# Fitting an antibody to the helix and strands of a BON domain-containing protein

The starting design is an antibody Fv that sits across a helix and neighbouring strands of its target, a BON domain-containing protein from the Terrabacteria group. Every structure and binding outcome here is computed, not measured.

Target: MSTYAIRVAGHLDDHWSGRLGGLAITRRADGTTVLTGCLVDQAQLYGVLSGLRDIGATLISLEVGDEVPAD

Starting design: VH: QVQLQQSGPGLVKPSQTLSLTCGISGDSGDPALVDYNWLRQSPSRGLEWLGRTYYSSRWKNDYAVSMKSRITINPDTSRNQFSLQLNSVTPEDTAVYYCARVSLDIKKKKLVMEVVWGRGTLVTVSS VL: QSVLTQPPSASGTPGQRVTISCSGSSSNIGSAPVNWYQQVPGKPPKLLIYYNNERPSGVSDRFSGSKSGTSASLAISGLQSEDEADYYCEAKESGTRITVFGGGTKLTVL

In silico complex, binder last:
């Protein structure tokens, strides 16, 4: 699994976290939202990106961190 | 590689419906996101986005505000194509019409965007 | 009228660096990534730059993009005669998912 930071335009309510891979939602003062955390595989990542599109969020950037061993 | 093949009539009379079809062929892989777009281009207006269709739990559409009352974009998965219908056309709808497939994927930890265009279809609206 | 504003023309001589501007608003360029397209006469557009500054495979590193505030810029270094084309910027409008384009810039290589 890998760590991700996904930035989108606008502010998202915290309740979207469960539908977006359980990623932590941080609203920024600049009016953007950053989703952070670990995803188990590429399919889960694709599901998060599709979920963001479904709710109308515009993807600004995606950063991929180092791999983290699965338990 | 993905290729797009456009078809449809090049001459449409005022008040009629403009109908175009875009066929999709080739190996597309499995990108994270895909959407299918119609655009048009004229000397006076430049390049103008008309709308898109995409699958996310179901087929959904986004339409340009100016087109919303007249436009329909439909997928046809059985024929691997998508269509444009623009109702009640006027001479101001004369343009070269393009279909385009936009994909977004993650390769080597980076976002990778690809856009494949059809060759364009000149549609003239005239009596 | 296009939502994003570009100069209608630009020019340069071979070897020069040319920039093409794209001006928008907080609801588009200020909130969303900018893409650039090159269109050679008689052909469909081609993706040149995406997500502000990324190049697709096969696009020369002579092309670069940048964005500051509500404006974006395309730079072409080492200008060549085959760079003569129309150039369009594009972004999404925040909150609506609507795609908007600039009016296009005709680049002439002298």
């Amino acid at each position: 699994m890998s760590t991700y930071a996904i930035r989108v335009a606008g502010h998202l309510d915290d309740h979207w976290s469960g539908r977006l891979g359980g990623l932590a939602i941080t609203r920024r003062a600049d009016g953007t939202t950053v989703l952070t955390g670990c995803l188990v595989d590429q399919a889960q990542l694709y599901g998060v990106l599709s979920g963001l599109r479904d709710i109308g969020a515009t993807l600004i950037s995606l950063e991929v961190g180092d791999e983290v061993p699965a338990d | 590689q993905v290729q797009l093949q456009q078809s449809g009539p090049g001459l449409v009379k005022p008040s009629q419906t403009l109908s175009l079809t875009c066929g999709i062929s080739g190996d597309s892989g499995d990108p994270a996101l895909v959407d299918y777009n119609w655009l048009r281009q004229s000397p006076s207006r430049g390049l103008e986005w008309l709308g898109r269709t995409y699958y996310s739990s179901r087929w959904k559409n986004d339409y340009a505000v100016s087109m919303k009352s007249r436009i329909t974009i439909n997928p046809d998965t059985s024929r691997n194509q998508f269509s444009l219908q623009l109702n009640s056309v006027t001479p101001e709808d004369t343009a070269v019409y393009y279909c385009a497939r936009v994909s977004l994927d993650i390769k080597k930890k980076k976002l990778v965007m690809e856009v494949v265009w059809g060759r364009g279809t000149l549609v003239t609206v005239s009596s | 009228q296009s939502v994003l504003t570009q100069p209608p023309s630009a020019s340069g001589t071979p070897g020069q660096r040319v920039t093409i501007s794209c001006s928008g608003s907080s609801s588009n360029i200020g909130s969303a990534p900018v893409n650039w397209y090159q269109q050679v006469p008689g052909k469909p557009p081609k993706l040149l730059i995406y997500y502000n500054n990324e190049r697709p495979s096969g696009v020369s590193d002579r092309f670069s993009g940048s964005k500051s505030g509500t404006s974006a810029s395309l730079a072409i270094s080492g200008l060549q005669s085959e760079d003569e084309a129309d150039y369009y910027c594009e972004a999404k409008e925040s909150g609506t998912r609507i795609t908007v384009f600039g009016g296009g810039t005709k680049l002439t290589v002298l």

Antibody residues carry VH or VL and are numbered sequentially along each chain. All other residues are the target's.

On the helix, VH L33 rests against L49, S50 and R53, and VH I106 against L45 and Y46, while the second VH loop makes polar contacts with S50 and D54. VH K109, VH L111, VL P33 and VL Y51 line the stretch from L59 to V64. Each mutant is built on the best design so far, called the baseline.

## The first loops and the long third VH loop

Q: VH L33→R/VH I106→V/VL P33→L replaces both aliphatic residues just described on the helix, plus a proline against I60. If built, would this mutant outbind the starting design?

A: Probably not; it is predicted to fall far short. No reliable pose emerges. Arginine may fit poorly beside the target's R53, but any of the changes could be responsible.

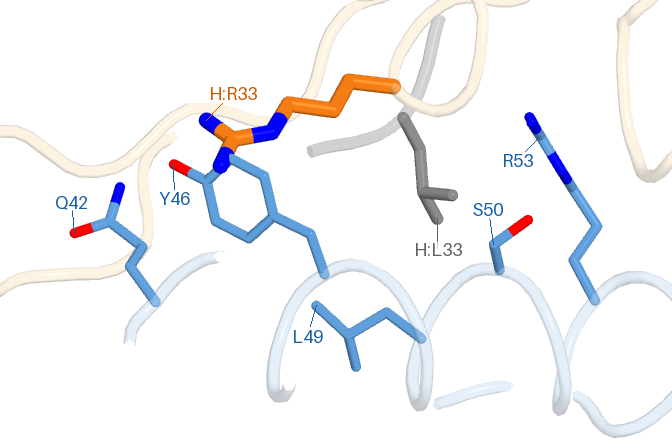
VH L33→R is overlaid on the earlier pose, with the old side chain gray, the new one orange, and target Y46, L49, S50 and R53 blue. Throughout, dashed lines are the polar contacts of just the one model drawn; the text goes by what most predictions agree on, which may be fewer bonds.

Q: The VH V34 backbone hydrogen-bonds to R53, which VH D35 just brushes. Does VH V34→A/VH D35→N undermine what the baseline does well?

A: Yes, predicted binding suffers badly, and the antibody's placement becomes uncertain. Alanine could make the same backbone bond, so altered loop support or the loss of negative charge near R53 may be the cause.

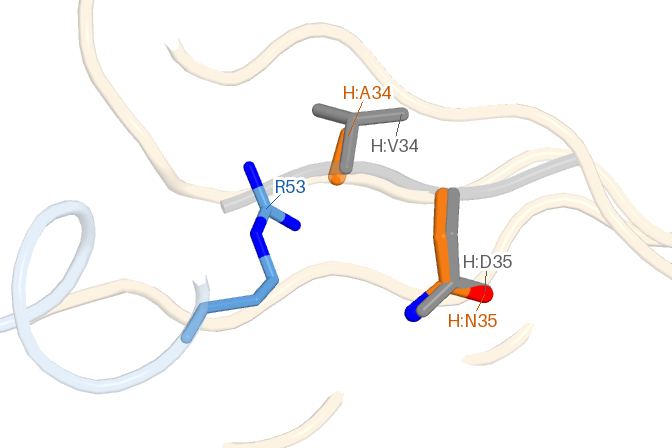
VH V34→A/VH D35→N is shown beside target R53.

Q: VL A32 scarcely reaches T58. Does VL A32→V compromise binding?

A: No, it is a predicted improvement and becomes the baseline. Valine now packs against T58. Its extra methyl groups probably fill space that alanine leaves open beside the threonine.

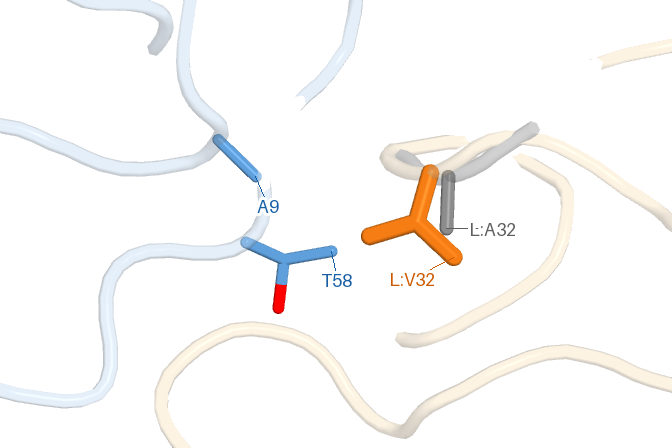
VL A32→V appears with target A9 and T58.

Q: VH P31 grazes Y46, and VH L104 grazes L59. Would VH P31→T/VH L104→Q beat the new baseline?

A: Probably not; it is expected to bind far less well. Both new residues remain marginal contacts, but VL Y51 stops packing on I60 and VL R97 loses a hydrogen bond to the R53 backbone. The proline, the leucine or both may help position the loops.

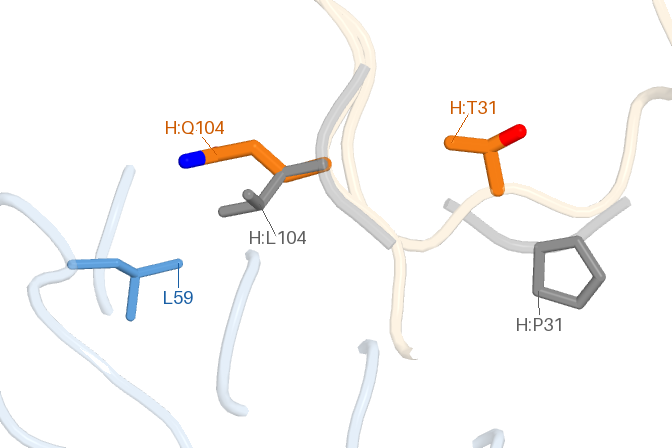
VH P31→T/VH L104→Q is shown with target L59, the old binder laid onto the new pose.

## Along the strand and the adjoining helix

Q: VH L111 lies against L59, S61 and L62. Does VH L111→S undermine the baseline's hold?

A: Yes, severely, according to the prediction, which finds no dependable pose. Small, polar serine probably cannot cover this largely nonpolar patch as leucine does.

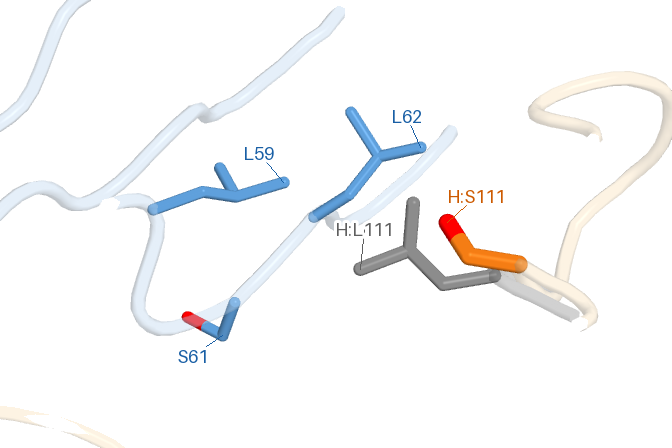
VH L111→S is overlaid on the earlier pose beside target L59, S61 and L62.

Q: VL S31 lightly touches A9 and I60, while VL Y51 packs against I60. Does VL S31→G/VL Y51→M compromise binding?

A: No, predicted binding roughly matches the baseline, which stays. Glycine keeps the light contacts and methionine takes over the packing, suggesting that I60 does not need an aromatic partner here.

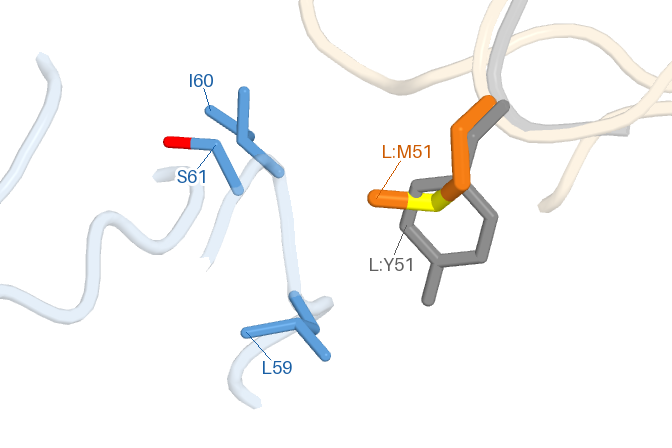
VL Y51→M appears with target L59, I60 and S61.

Q: VH I106 nestles against L45, Y46 and L62, and VL K92 just reaches T58. Assuming VH I106→V/VL K92→Y were built, would it beat the baseline?

A: Probably not; its computed binding is weaker. Valine packs against L45 and L62, with backbone hydrogen bonds to Q42 and Y46, and tyrosine rests on T58. Reduced packing on Y46 may be the cost, though the tyrosine could also be responsible.

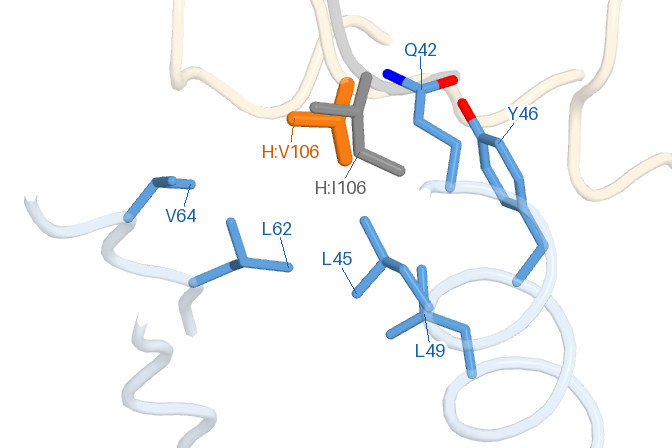
VH I106→V is shown among target Q42, L45, Y46 and L62.

Q: VL P33 sits against I60. Does VL P33→G undermine what the baseline does well?

A: Yes, modelled binding is far worse, with no trustworthy pose. Glycine removes the ring that meets I60 and frees the backbone, so both packing and loop stiffness may suffer.

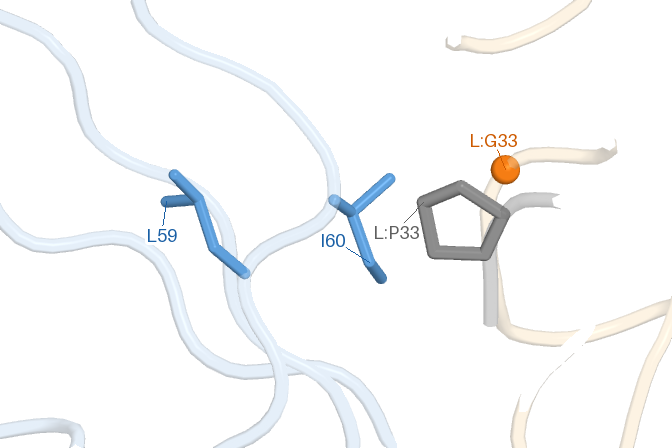
VL P33→G appears beside target L59 and I60.

Q: VH D105 hydrogen-bonds to Y46, VL Y51 rests on I60, and VL T96 skims G56 and T58. Does VH D105→E/VL Y51→W/VL T96→L compromise binding?

A: No, it is predicted to be about even, and the baseline stays. Glutamate only brushes Y46 and leucine has no lasting contact, but tryptophan lies on L59 and S61, and VL K92 now packs against T58. The gains and losses may cancel.

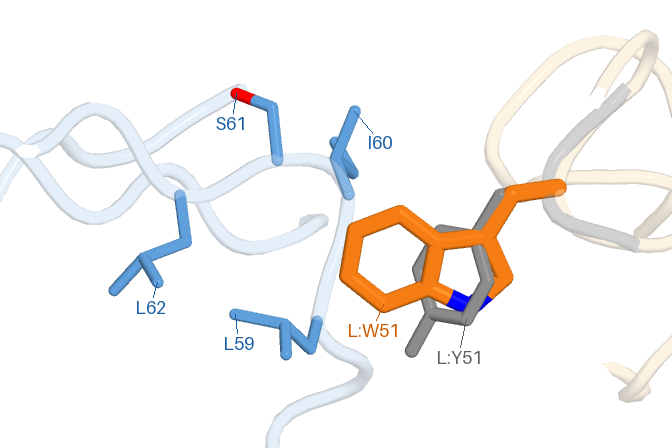
VL Y51→W is shown along target L59, I60, S61 and L62.

## Around R53 and D54

Q: VH Y54 leans on R53 and VL P33 on I60, while VL T96 skims G56 and T58. Would VH Y54→F/VL P33→R/VL T96→S outbind the baseline?

A: Probably not; it is predicted to fall short. Phenylalanine and serine preserve the old contacts, but arginine gives up I60 and merely grazes T58 and L59. Given the earlier glycine result, losing the proline is the likeliest cause.

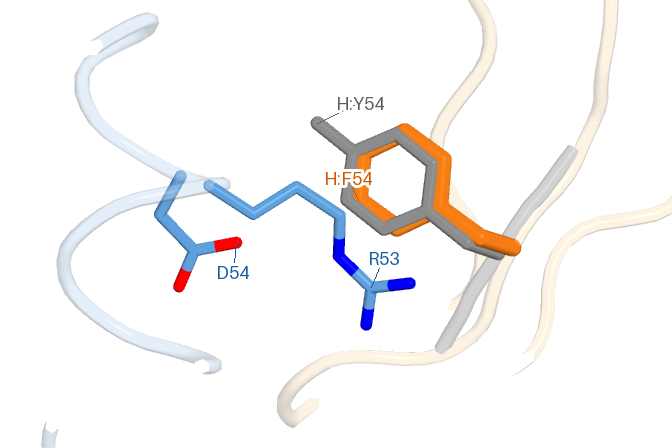
VH Y54→F appears with target R53 and D54.

Q: VH P31 grazes Y46, VH L33 covers L49, S50 and R53, and VH K60 forms a salt bridge with D54. Does VH P31→L/VH L33→H/VH K60→R undermine the baseline?

A: Yes, the computed loss is large. The new leucine has no stable contact, and arginine hardly reaches D54. Histidine packs against and hydrogen-bonds to L49 and R53, and VH S56 and VH S57 gain bonds to D54. However, the VH V34 and VH Y55 backbones release R53, and VH S56 releases S50. The new bonds apparently cannot replace the original network.

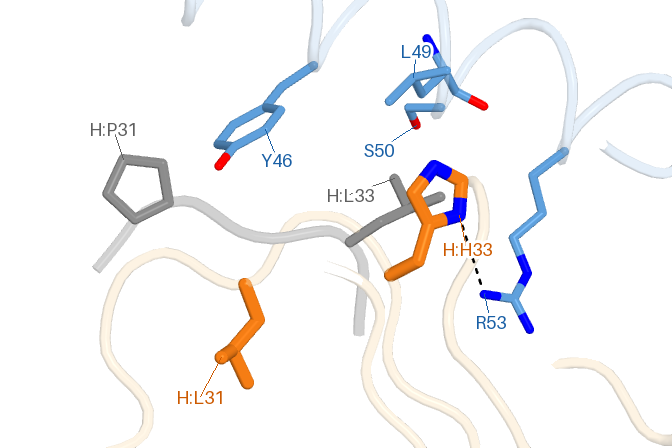
VH P31→L/VH L33→H is shown with target Y46, L49, S50 and R53.

Q: VH L33 covers L49, S50 and R53, and the VH Y55 backbone bonds to R53. VL R97 bonds to the R53 and D54 backbones and lies on G56. Does VH L33→K/VH Y55→V/VL R97→L compromise binding?

A: Yes, it is expected to bind far worse, and no pose is convincing. All three positions border R53, so disruption there is plausible, but their effects cannot be separated.

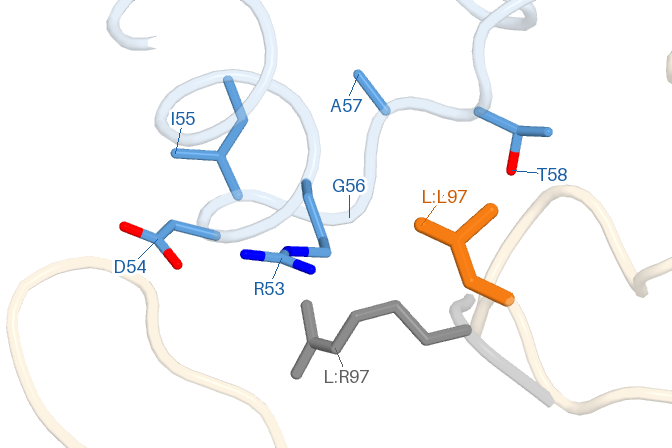
VL R97→L is overlaid on the earlier pose near target R53, D54 and G56.

## The rim and the turn after the helix

Q: VH A32 brushes Y46, and VL S31 brushes A9 and I60. If built, would VH A32→G/VL S31→L beat the baseline?

A: Most likely, yes; predicted binding improves, and this becomes the baseline. Glycine still brushes Y46, while leucine adds light contacts with D30, G31 and T32. Y46 gains packing from VH L33 and loses its bond to VH D105. Wider coverage, a resettled VH loop or both could explain the gain.

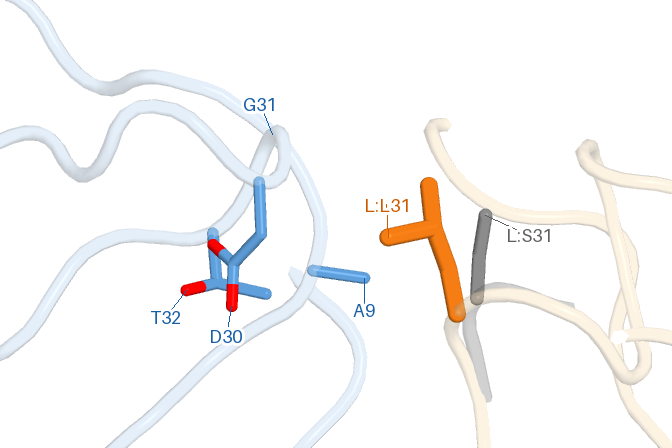
VL S31→L appears with target A9, D30, G31 and T32.

Q: The VH Y55 backbone bonds to R53, and VH S56 hydrogen-bonds to S50 and D54. Does VH Y55→W/VH S56→A undermine the new baseline?

A: Yes, modelled binding weakens. Tryptophan keeps the backbone bond, but alanine only packs against R53 and D54. VH K60 gains contacts with D54, while VL R97 loses its bond there and VH L33 stops packing on Y46. The missing serine hydroxyl is a plausible cause, though tryptophan's bulk may contribute.

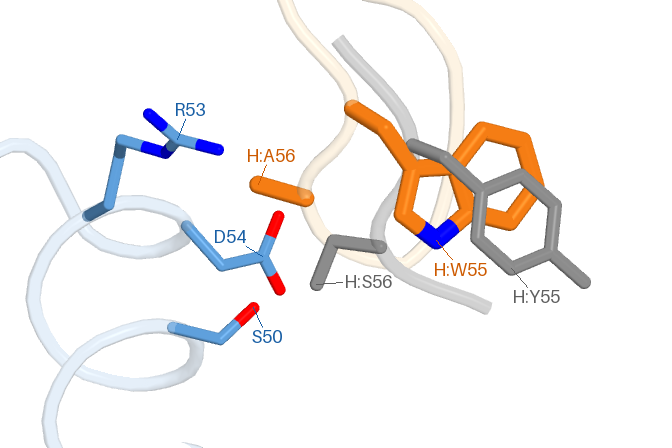
VH Y55→W/VH S56→A is shown beside target S50, R53 and D54.

Q: VH K109 rests on V64, VL S94 just reaches A9, and VL R97 lies on G56 and bonds to the D54 backbone. Does VH K109→N/VL S94→I/VL R97→L compromise binding?

A: Yes, by a wide predicted margin. The new residues pack against V64, A9 and G56 respectively, but the bond to D54 is gone. That may matter, yet the contacts hardly explain so large a drop.

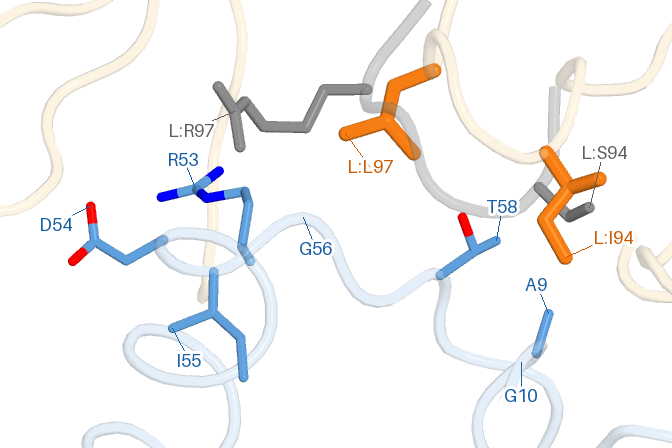
VL S94→I/VL R97→L appears with target A9, D54 and G56.

Q: VH D105 now only grazes Y46, VL Y51 covers L59 and I60, and VL R97 meets G56 and the D54 backbone. Would VH D105→F/VL Y51→L/VL R97→N outbind the baseline?

A: Most likely, yes; it is predicted to bind better and becomes the baseline. Phenylalanine grazes Y46, and leucine only skims L59 and I60. Asparagine hydrogen-bonds to the R53 backbone, and VL T96 gains a backbone-to-backbone bond with G56, although VH I106 loses one from its backbone to Q42. A closer fit at the helix's end may help, but no single change can be credited.

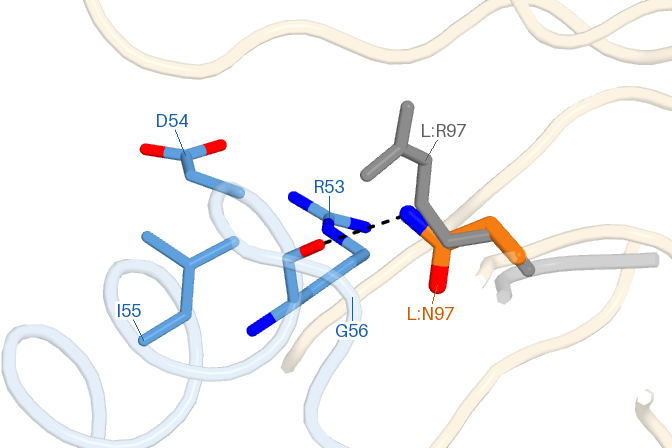
VL R97→N is shown with target R53, D54, I55 and G56.

## The whole interface

That last mutant is the best design overall, carrying VH A32→G/VH D105→F/VL S31→L/VL A32→V/VL Y51→L/VL R97→N. It is predicted to bind far better than the start, with a confidently modelled interface.

Final design: VH: QVQLQQSGPGLVKPSQTLSLTCGISGDSGDPGLVDYNWLRQSPSRGLEWLGRTYYSSRWKNDYAVSMKSRITINPDTSRNQFSLQLNSVTPEDTAVYYCARVSLFIKKKKLVMEVVWGRGTLVTVSS VL: QSVLTQPPSASGTPGQRVTISCSGSSSNIGLVPVNWYQQVPGKPPKLLIYLNNERPSGVSDRFSGSKSGTSASLAISGLQSEDEADYYCEAKESGTNITVFGGGTKLTVL

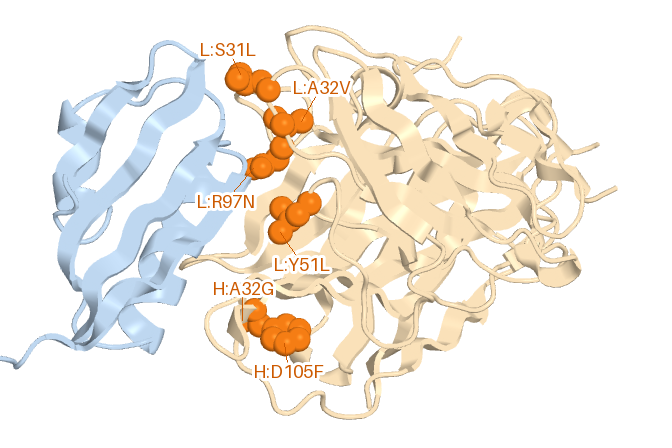
The final complex shows the target in pale blue and the binder in pale orange, with side chains that differ from the start as orange spheres.

The predictions favor aliphatic side chains over the target's nonpolar surface. The clearest cases are VH L111 on L59, S61 and L62, VL P33 on I60, and VL V32 on T58, each tested alone. VH L33 and VH I106 on the helix, and VL L31 on A9 and G31, also look valuable, though only from combined changes.

Near the helix's end, they favor well-placed polar partners: the VH V34 and VH Y55 backbones for R53, the VH S56 hydroxyl for S50 and D54, and the VH K60 charge for D54. VL position 97 appears to suit a side chain that can hydrogen-bond to the target's backbone.

VL position 51 and VH position 105 tolerate varied side chains. The predictions argue against serine at VH position 111 and against replacing VL P33. More tentatively, they disfavor polar or charged residues at VH position 33, leucine at VL position 97, and changes that disturb the network around R53 and D54.